# Substitutions in a minibinder against a YtzH-like protein

The target was a YtzH-like protein from *Bacillus taeanensis*.

Target sequence: MNKYNLKKGVHFMPINNQDKIKLLHDLLEDHQLDCCGTASECEQIARLALSLIENGQLNYETNEILSQIKEYSISGSSHAELDTHIKNNQQYLTGWVSSLDQLT

Starting minibinder sequence: SNYLGFESADVTLEAGETLTFTVDDLLYVRKVYAMSDKGYSRAEILEQKGNTVTIRVKKPADKIVLVFRPKN

Structure prediction before any mutation:
């Protein structure tokens, strides 16, 4: 008799807006704390921010923050020295991470 | 390409618990987040061998979110 439950494949599904906010927070916090990142991370930060702006019911202040994050990330995705870009934006990153933390 | 994808799954995990699951052969899991109504944390990836991934969560979780890329 099979008395244990074999590991079943988990059912994966698209992420929702709250998931996107949490991921955006973590990705930006990594940049804030580590002062380094990758162009791929920047591309996904920009996609998450844009998705929240376009699909969300978020207020104007939050959408403005998301727009700033999107612009930062688009610039970072093509930046010759990404770590320098991240360092130059440390004050903004601190504010954005704090703002996103209040939403989660 | 450095494309990152995101997918989620409902789970029931206690703090410190491990989970082993499979993903598409063509994907490499970069990060896993463990989430609940009380917050989130990054799960530790203990092993990724073939298309099988084993994680350990730091806090209780009712959802995981995978961040993945194509292997090639």
């Amino acid at each position: 008799m099979n008395k244990y439950n074999l590991k079943k494949g988990v059912h994966f599904m698209p992420i929702n807006n709250q998931d996107k906010i949490k991921l955006l927070h973590d990705l930006l916090e990594d940049h804030q704390l580590d002062c380094c990142g990758t162009a791929s991370e920047c591309e996904q930060i920009a996609r998450l921010a844009l998705s929240l702006i376009e699909n969300g019911q978020l207020n104007y202040e939050t959408n403005e923050i998301l727009s700033q994050i999107k612009e930062y990330s688009i610039s970072g995705s093509s930046h010759a020295e990404l770590d320098t870009h991240i360092k130059n934006n440390q004050q903004y990153l601190t504010g954005w991470v704090s703002s996103l933390d209040q939403l989660t | 390409s450095n494309y990152l994808g995101f997918e989620s799954a409902d789970v029931t995990l206690e703090a410190g618990e491990t989970l082993t699951f499979t993903v598409d052969d063509l994907l490499y899991v970069r990060k896993v987040y463990a989430m609940s109504d009380k917050g989130y944390s990054r799960a530790e990836i203990l092993e990724q061998k073939g298309n099988t991934v084993t994680i350990r969560v730091k806090k209780p979780a009712d959802k995981i979110v995978l961040v993945f890329r194509p292997k090639n």

All structures and effects on binding described here were computed by a predictive model, and none was measured.

## S8F

The binder substitution S8F was predicted to be harmful. S8 had formed a backbone-to-backbone hydrogen bond with target M13, along with a further hydrogen bond to that residue's backbone. With phenylalanine, the model could not place the binder reliably, and the starting sequence remained the working design.

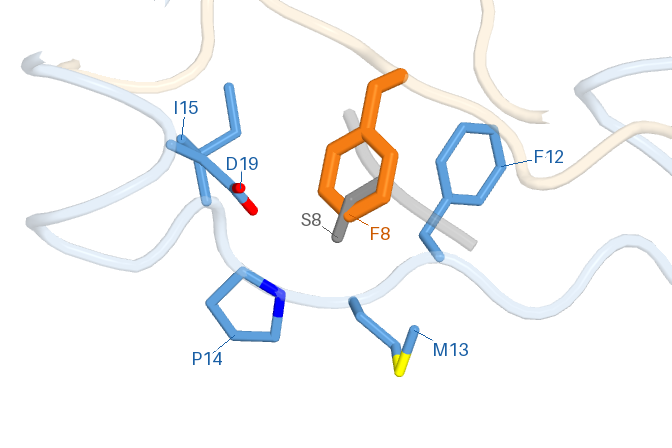
S8F near target F12, M13, P14, I15 and D19, with the old side chain in gray, the new one in orange and target residues in blue. Only one of the repeated predictions is pictured each time, with dashes for its possible hydrogen bonds; the discussion ignores those that don't recur across predictions.

## S8L

The modelled interface also deteriorated with S8L, which was not kept. Again, no dependable binding arrangement emerged. Leucine and phenylalanine are both larger than serine and lack its hydroxyl, so the close approach to the backbone of target M13 may require a small, polar residue.

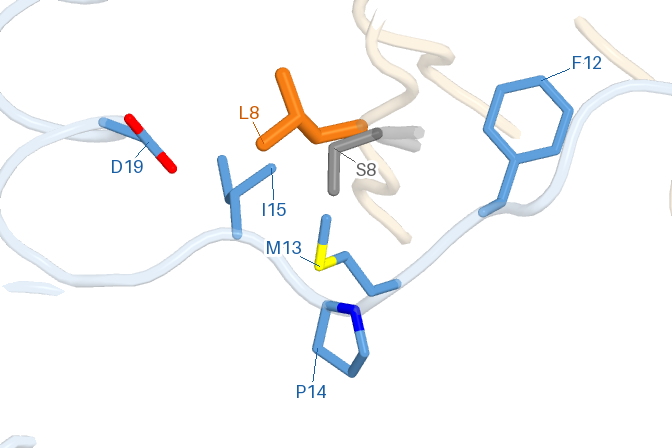
S8L near target F12, M13, P14, I15 and D19.

## Y40I

Y40I had a strongly positive predicted effect and gave a new working design. The tyrosine had rested against target K22 and D26 and hydrogen-bonded to H25. Isoleucine gave up that bond and lay against L23 and D26, while binder L4 gained a backbone hydrogen bond to target R47. A compact, branched hydrocarbon probably suited the nonpolar L23 better and may have let the binder settle differently along the helix.

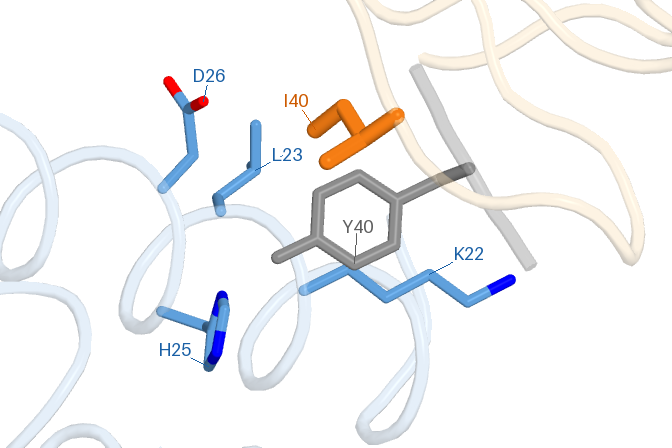
Y40I beside target K22, L23, H25 and D26.

## I40K

I40K was predicted to be very harmful, and isoleucine stayed. Lysine still met target D26 but exchanged L23 for K22, and binder M35 lost contact with target D19. The new positive charge formed no salt bridge with D26 and lay near another lysine. Both tyrosine and lysine had missed L23, which suggested that reaching this leucine was the advantage of isoleucine.

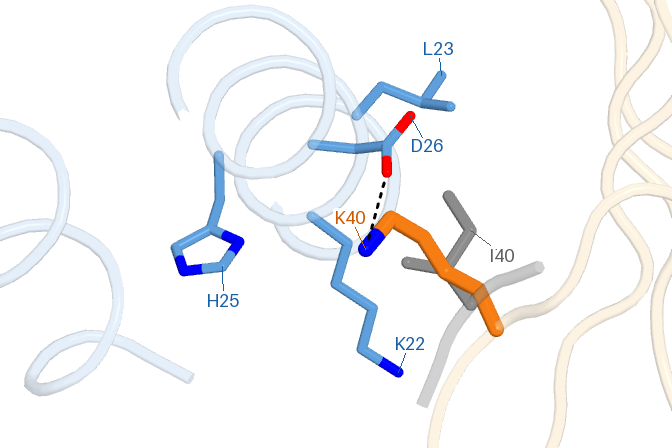
I40K beside target K22, L23, H25 and D26.

## V65T

With V65T the modelled interface deteriorated, so valine was retained. It had touched target I15 and L23, whereas threonine kept only L23. Binder S8 also lost one hydrogen bond to the M13 backbone, although binder S36 and I64 gained contacts with target K22 and F12, respectively. Since threonine resembles valine in shape, the likely cost was placing a hydroxyl against a hydrophobic patch.

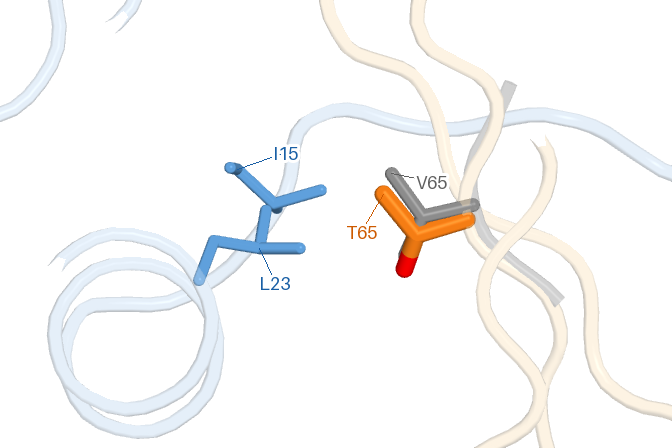
V65T with target I15 and L23.

## T20V

T20V was predicted to be harmless but brought no benefit, and it was not adopted. Threonine had only grazed target L6, and valine similarly grazed K8. This position on the binder's second strand appeared too peripheral for the hydroxyl to matter.

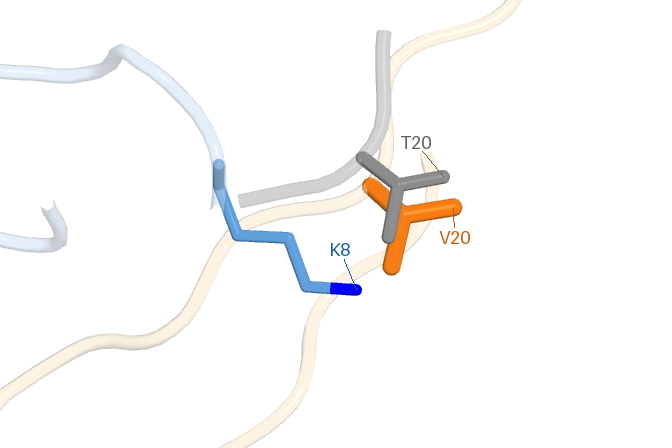
T20V near target K8.

## R30D

The modelled interface improved greatly with R30D, which entered the working design. Both arginine and aspartate made only marginal contact with target S40, so local contacts did not explain the gain. Elsewhere, binder Y33 acquired a hydrogen bond to target Q44, and binder E7 and I64 came against target M13 and F12, respectively. Binder M35 left target D19 and K22, and S8 lost one bond to the M13 backbone. The shorter, oppositely charged side chain may have acted indirectly, by changing how the binder was seated.

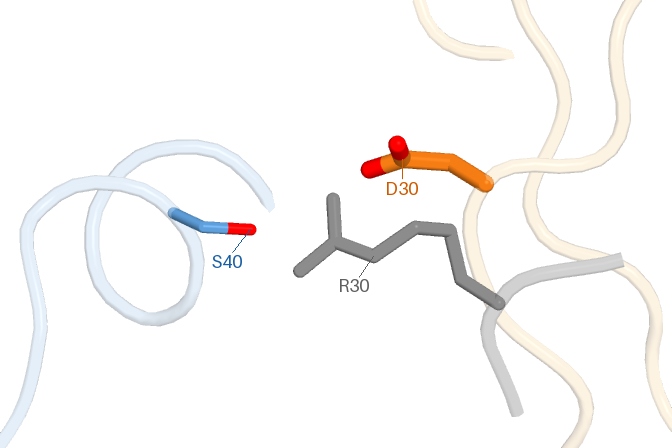
R30D near target S40.

## F6L

The predicted effect of F6L was strongly negative, and the design was discarded. Phenylalanine, on the binder's first strand, had reached across target I15, L23, Q44, R47 and L48; leucine met only I15 and L23. Binder L4 also withdrew from target E43 and Q44, and Y33 lost its bond to Q44. Leucine was apparently too small to span this site, despite being hydrophobic.

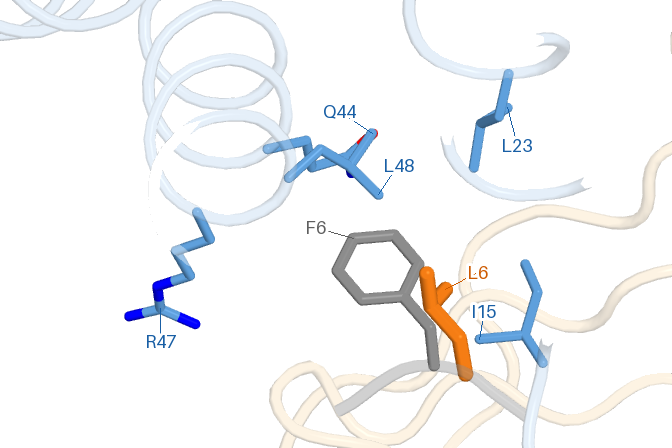
F6L among target I15, L23, Q44, R47 and L48.

## E17L

E17L left the modelled interface about as good as before and was not carried forward. Glutamate had no persistent partner, and leucine merely brushed target N2. The binder shifted, gaining some contacts, such as its L19 with target L6, and losing others, such as its F6 with target R47. These exchanges seemed to cancel out.

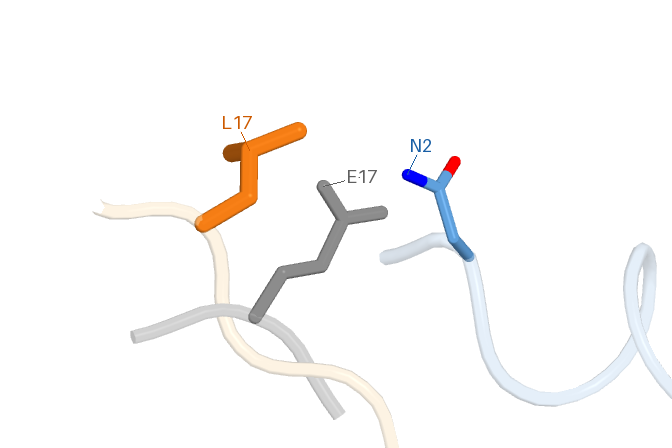
E17L near target N2.

## I64V

I64V was predicted to be very harmful, leaving the working design unchanged. Both side chains lay against target F12, but with valine, binder F21 lost target V10, while M35 regained target K22. The extra carbon of isoleucine may have supported the hydrophobic cluster that held the target's V10–F12 loop segment, although the contacts at position 64 itself did not show this.

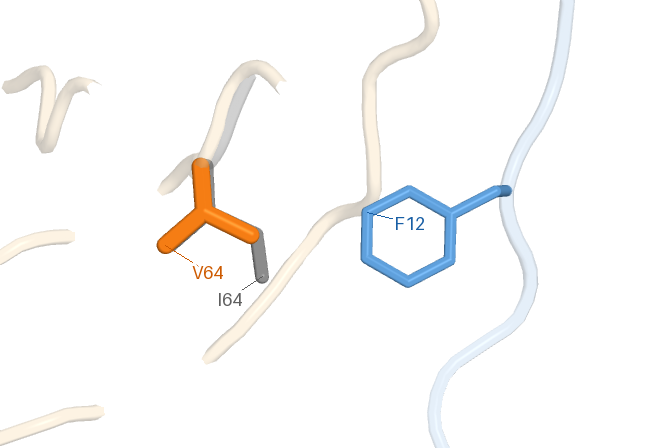
I64V against target F12.

## V29A

V29A was predicted to be helpful and was added to the working design. Neither valine nor alanine touched the target consistently, so the contacts offered no explanation. A smaller side chain might have adjusted the packing of the binder's third strand, which carried D30 and Y33.

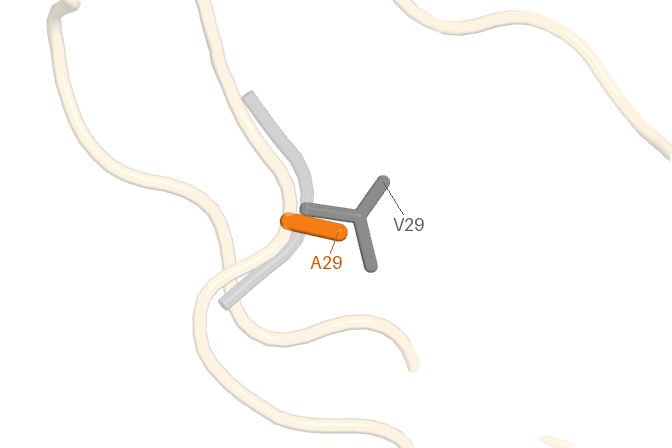
V29A, with no target residue close enough to be drawn.

## L4E

The modelled interface deteriorated sharply with L4E, which was rejected. From a binder loop, leucine had covered target E43, Q44 and R47 and made a backbone hydrogen bond to R47. Glutamate replaced these contacts with a hydrogen bond to Q44 and a salt bridge to R47. Exposed polar bonds compete with water, and these probably could not repay the lost packing, particularly with the acidic E43 nearby.

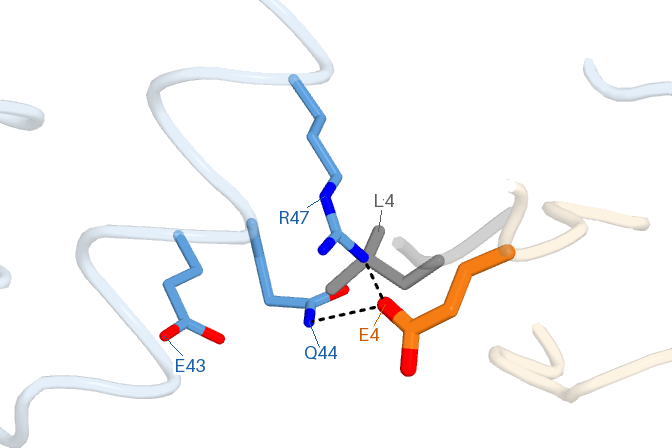
L4E beside target E43, Q44 and R47.

## Y33L

Y33L had a large negative predicted effect, and tyrosine was kept. It had both contacted target L23 and hydrogen-bonded to Q44. Leucine preserved the L23 contact but had no side-chain group able to form the bond, and a new contact between binder M35 and target K22 did not compensate. The position seemed to need the ring's reach, its hydroxyl, or both.

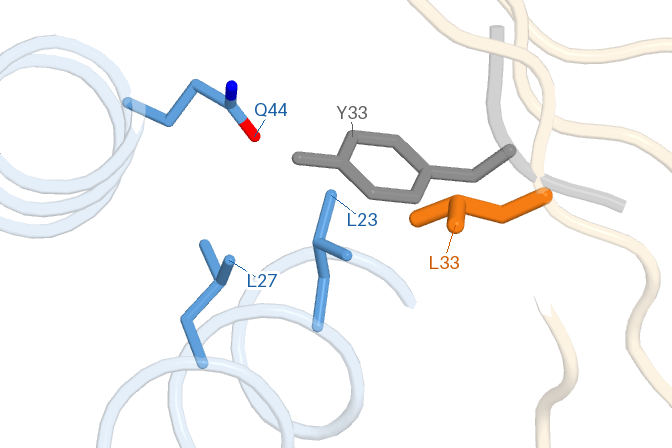
Y33L with target L23, L27 and Q44.

## Y3W

Y3W was predicted to be highly harmful and was set aside. Tyrosine had scarcely reached target R47, whereas tryptophan lay against it. Binder V23 and D30 also gained contacts, with target F12 and Q44 respectively, but binder I40 lost target D26. The larger ring may have disturbed the overall fit, though the contacts did not clearly account for so large a decline.

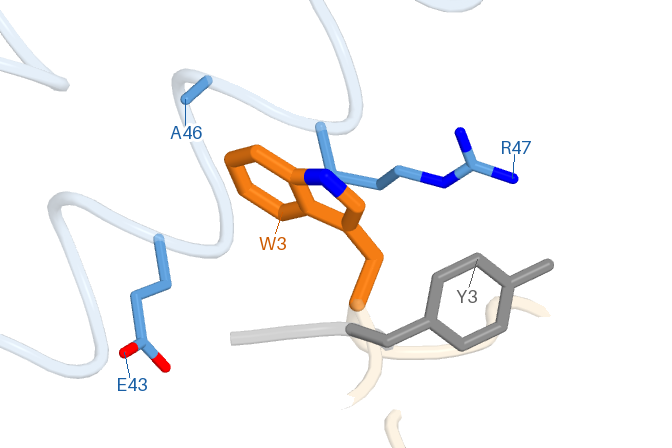
Y3W near target E43, A46 and R47.

## R69Q

With R69Q the modelled interface deteriorated markedly, so arginine remained. Its salt bridge to target E43 disappeared, and the shorter, neutral glutamine found no stable partner. Binder F6 also lost target R47, while binder V23 and M35 picked up target F12 and K22. The charge pair probably helped secure this edge of the interface.

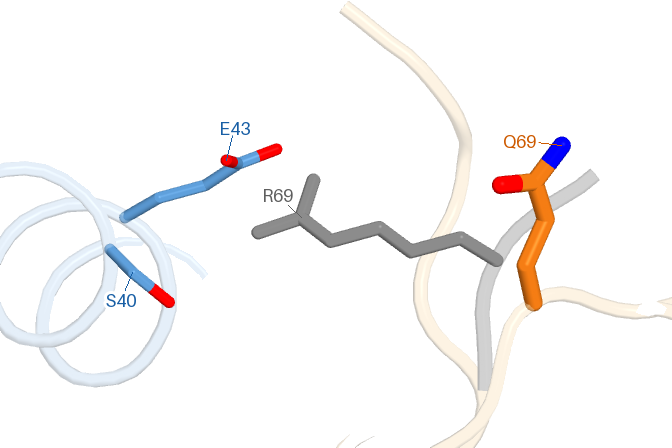
R69Q near target S40 and E43.

## F6Y

The predicted effect of F6Y was negative, and phenylalanine was retained. Tyrosine kept target I15, L23 and L48 and hydrogen-bonded to Q44, but no longer packed against Q44 or R47. Binder N2 and K31 gained hydrogen bonds, while binder D30 lost the bond it had by then formed with target S40, and V67 left target Q44. Taken with F6L, this suggested that the site preferred a full aromatic ring without a polar tip.

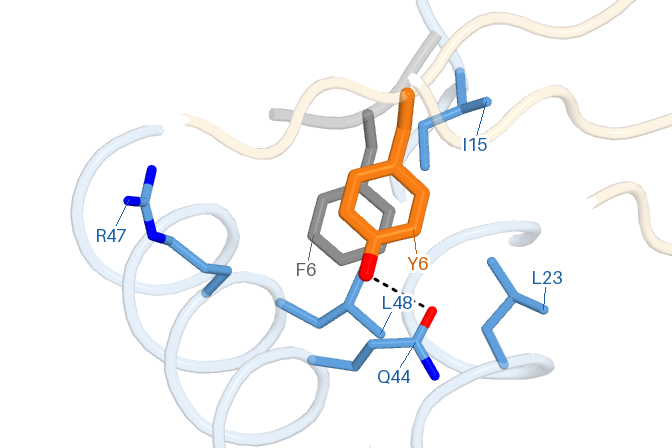
F6Y among target I15, L23, Q44, R47 and L48.

## D30H

D30H was predicted to be harmful and was not adopted. Histidine, like aspartate, hydrogen-bonded to target S40, so that bond could not explain the difference. Aspartate had now outperformed both arginine and histidine, consistent with a preference for small size or negative charge, which these designs did not separate.

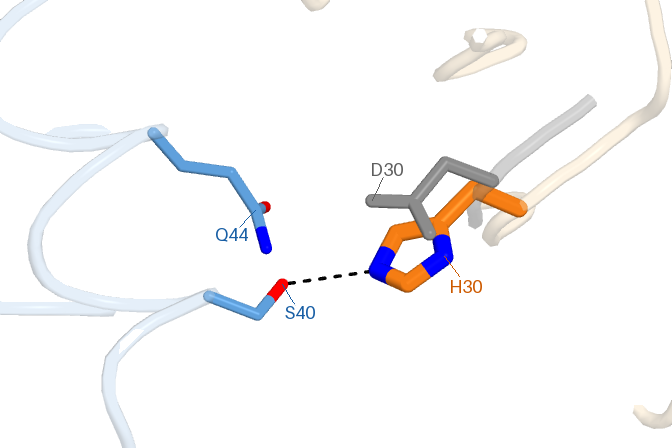
D30H near target S40 and Q44.

## The resulting design and the target's preferences

The best design combined Y40I, R30D and V29A. Its interface was modelled with confidence and was predicted to be far better than that of the starting design.

Final sequence: SNYLGFESADVTLEAGETLTFTVDDLLYADKVYAMSDKGISRAEILEQKGNTVTIRVKKPADKIVLVFRPKN

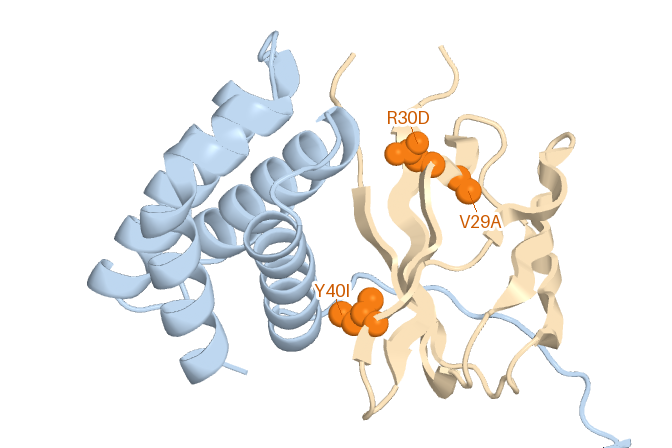
The whole final complex, with the target in pale blue, the binder in pale orange and the side chains that differ from the start as orange spheres.

The predictions favored closely fitted nonpolar side chains over the target's I15, L23 and L48: phenylalanine at binder position 6, isoleucine at 40 and valine at 65. Leucine at 4 suited the helical surface formed by target E43, Q44 and R47. Along the target's loop, the preferred residues were serine at binder position 8, paired with the M13 backbone, and isoleucine at 64, which met F12 alongside binder F21 and L66.

The favored polar contacts came from binder Y33 to target Q44 and from binder R69 to target E43. Aspartate at 30 and alanine at 29 were also preferred, for less certain reasons, while the substitutions at 17 and 20 made little difference. The predictions argued against bulky hydrophobic residues at 8, tryptophan at 3, smaller side chains at 6, 33 or 64, and loss of the charge at 69. They also disfavored added polarity at 4, 6, 40 or 65, even where it created a new hydrogen bond or salt bridge.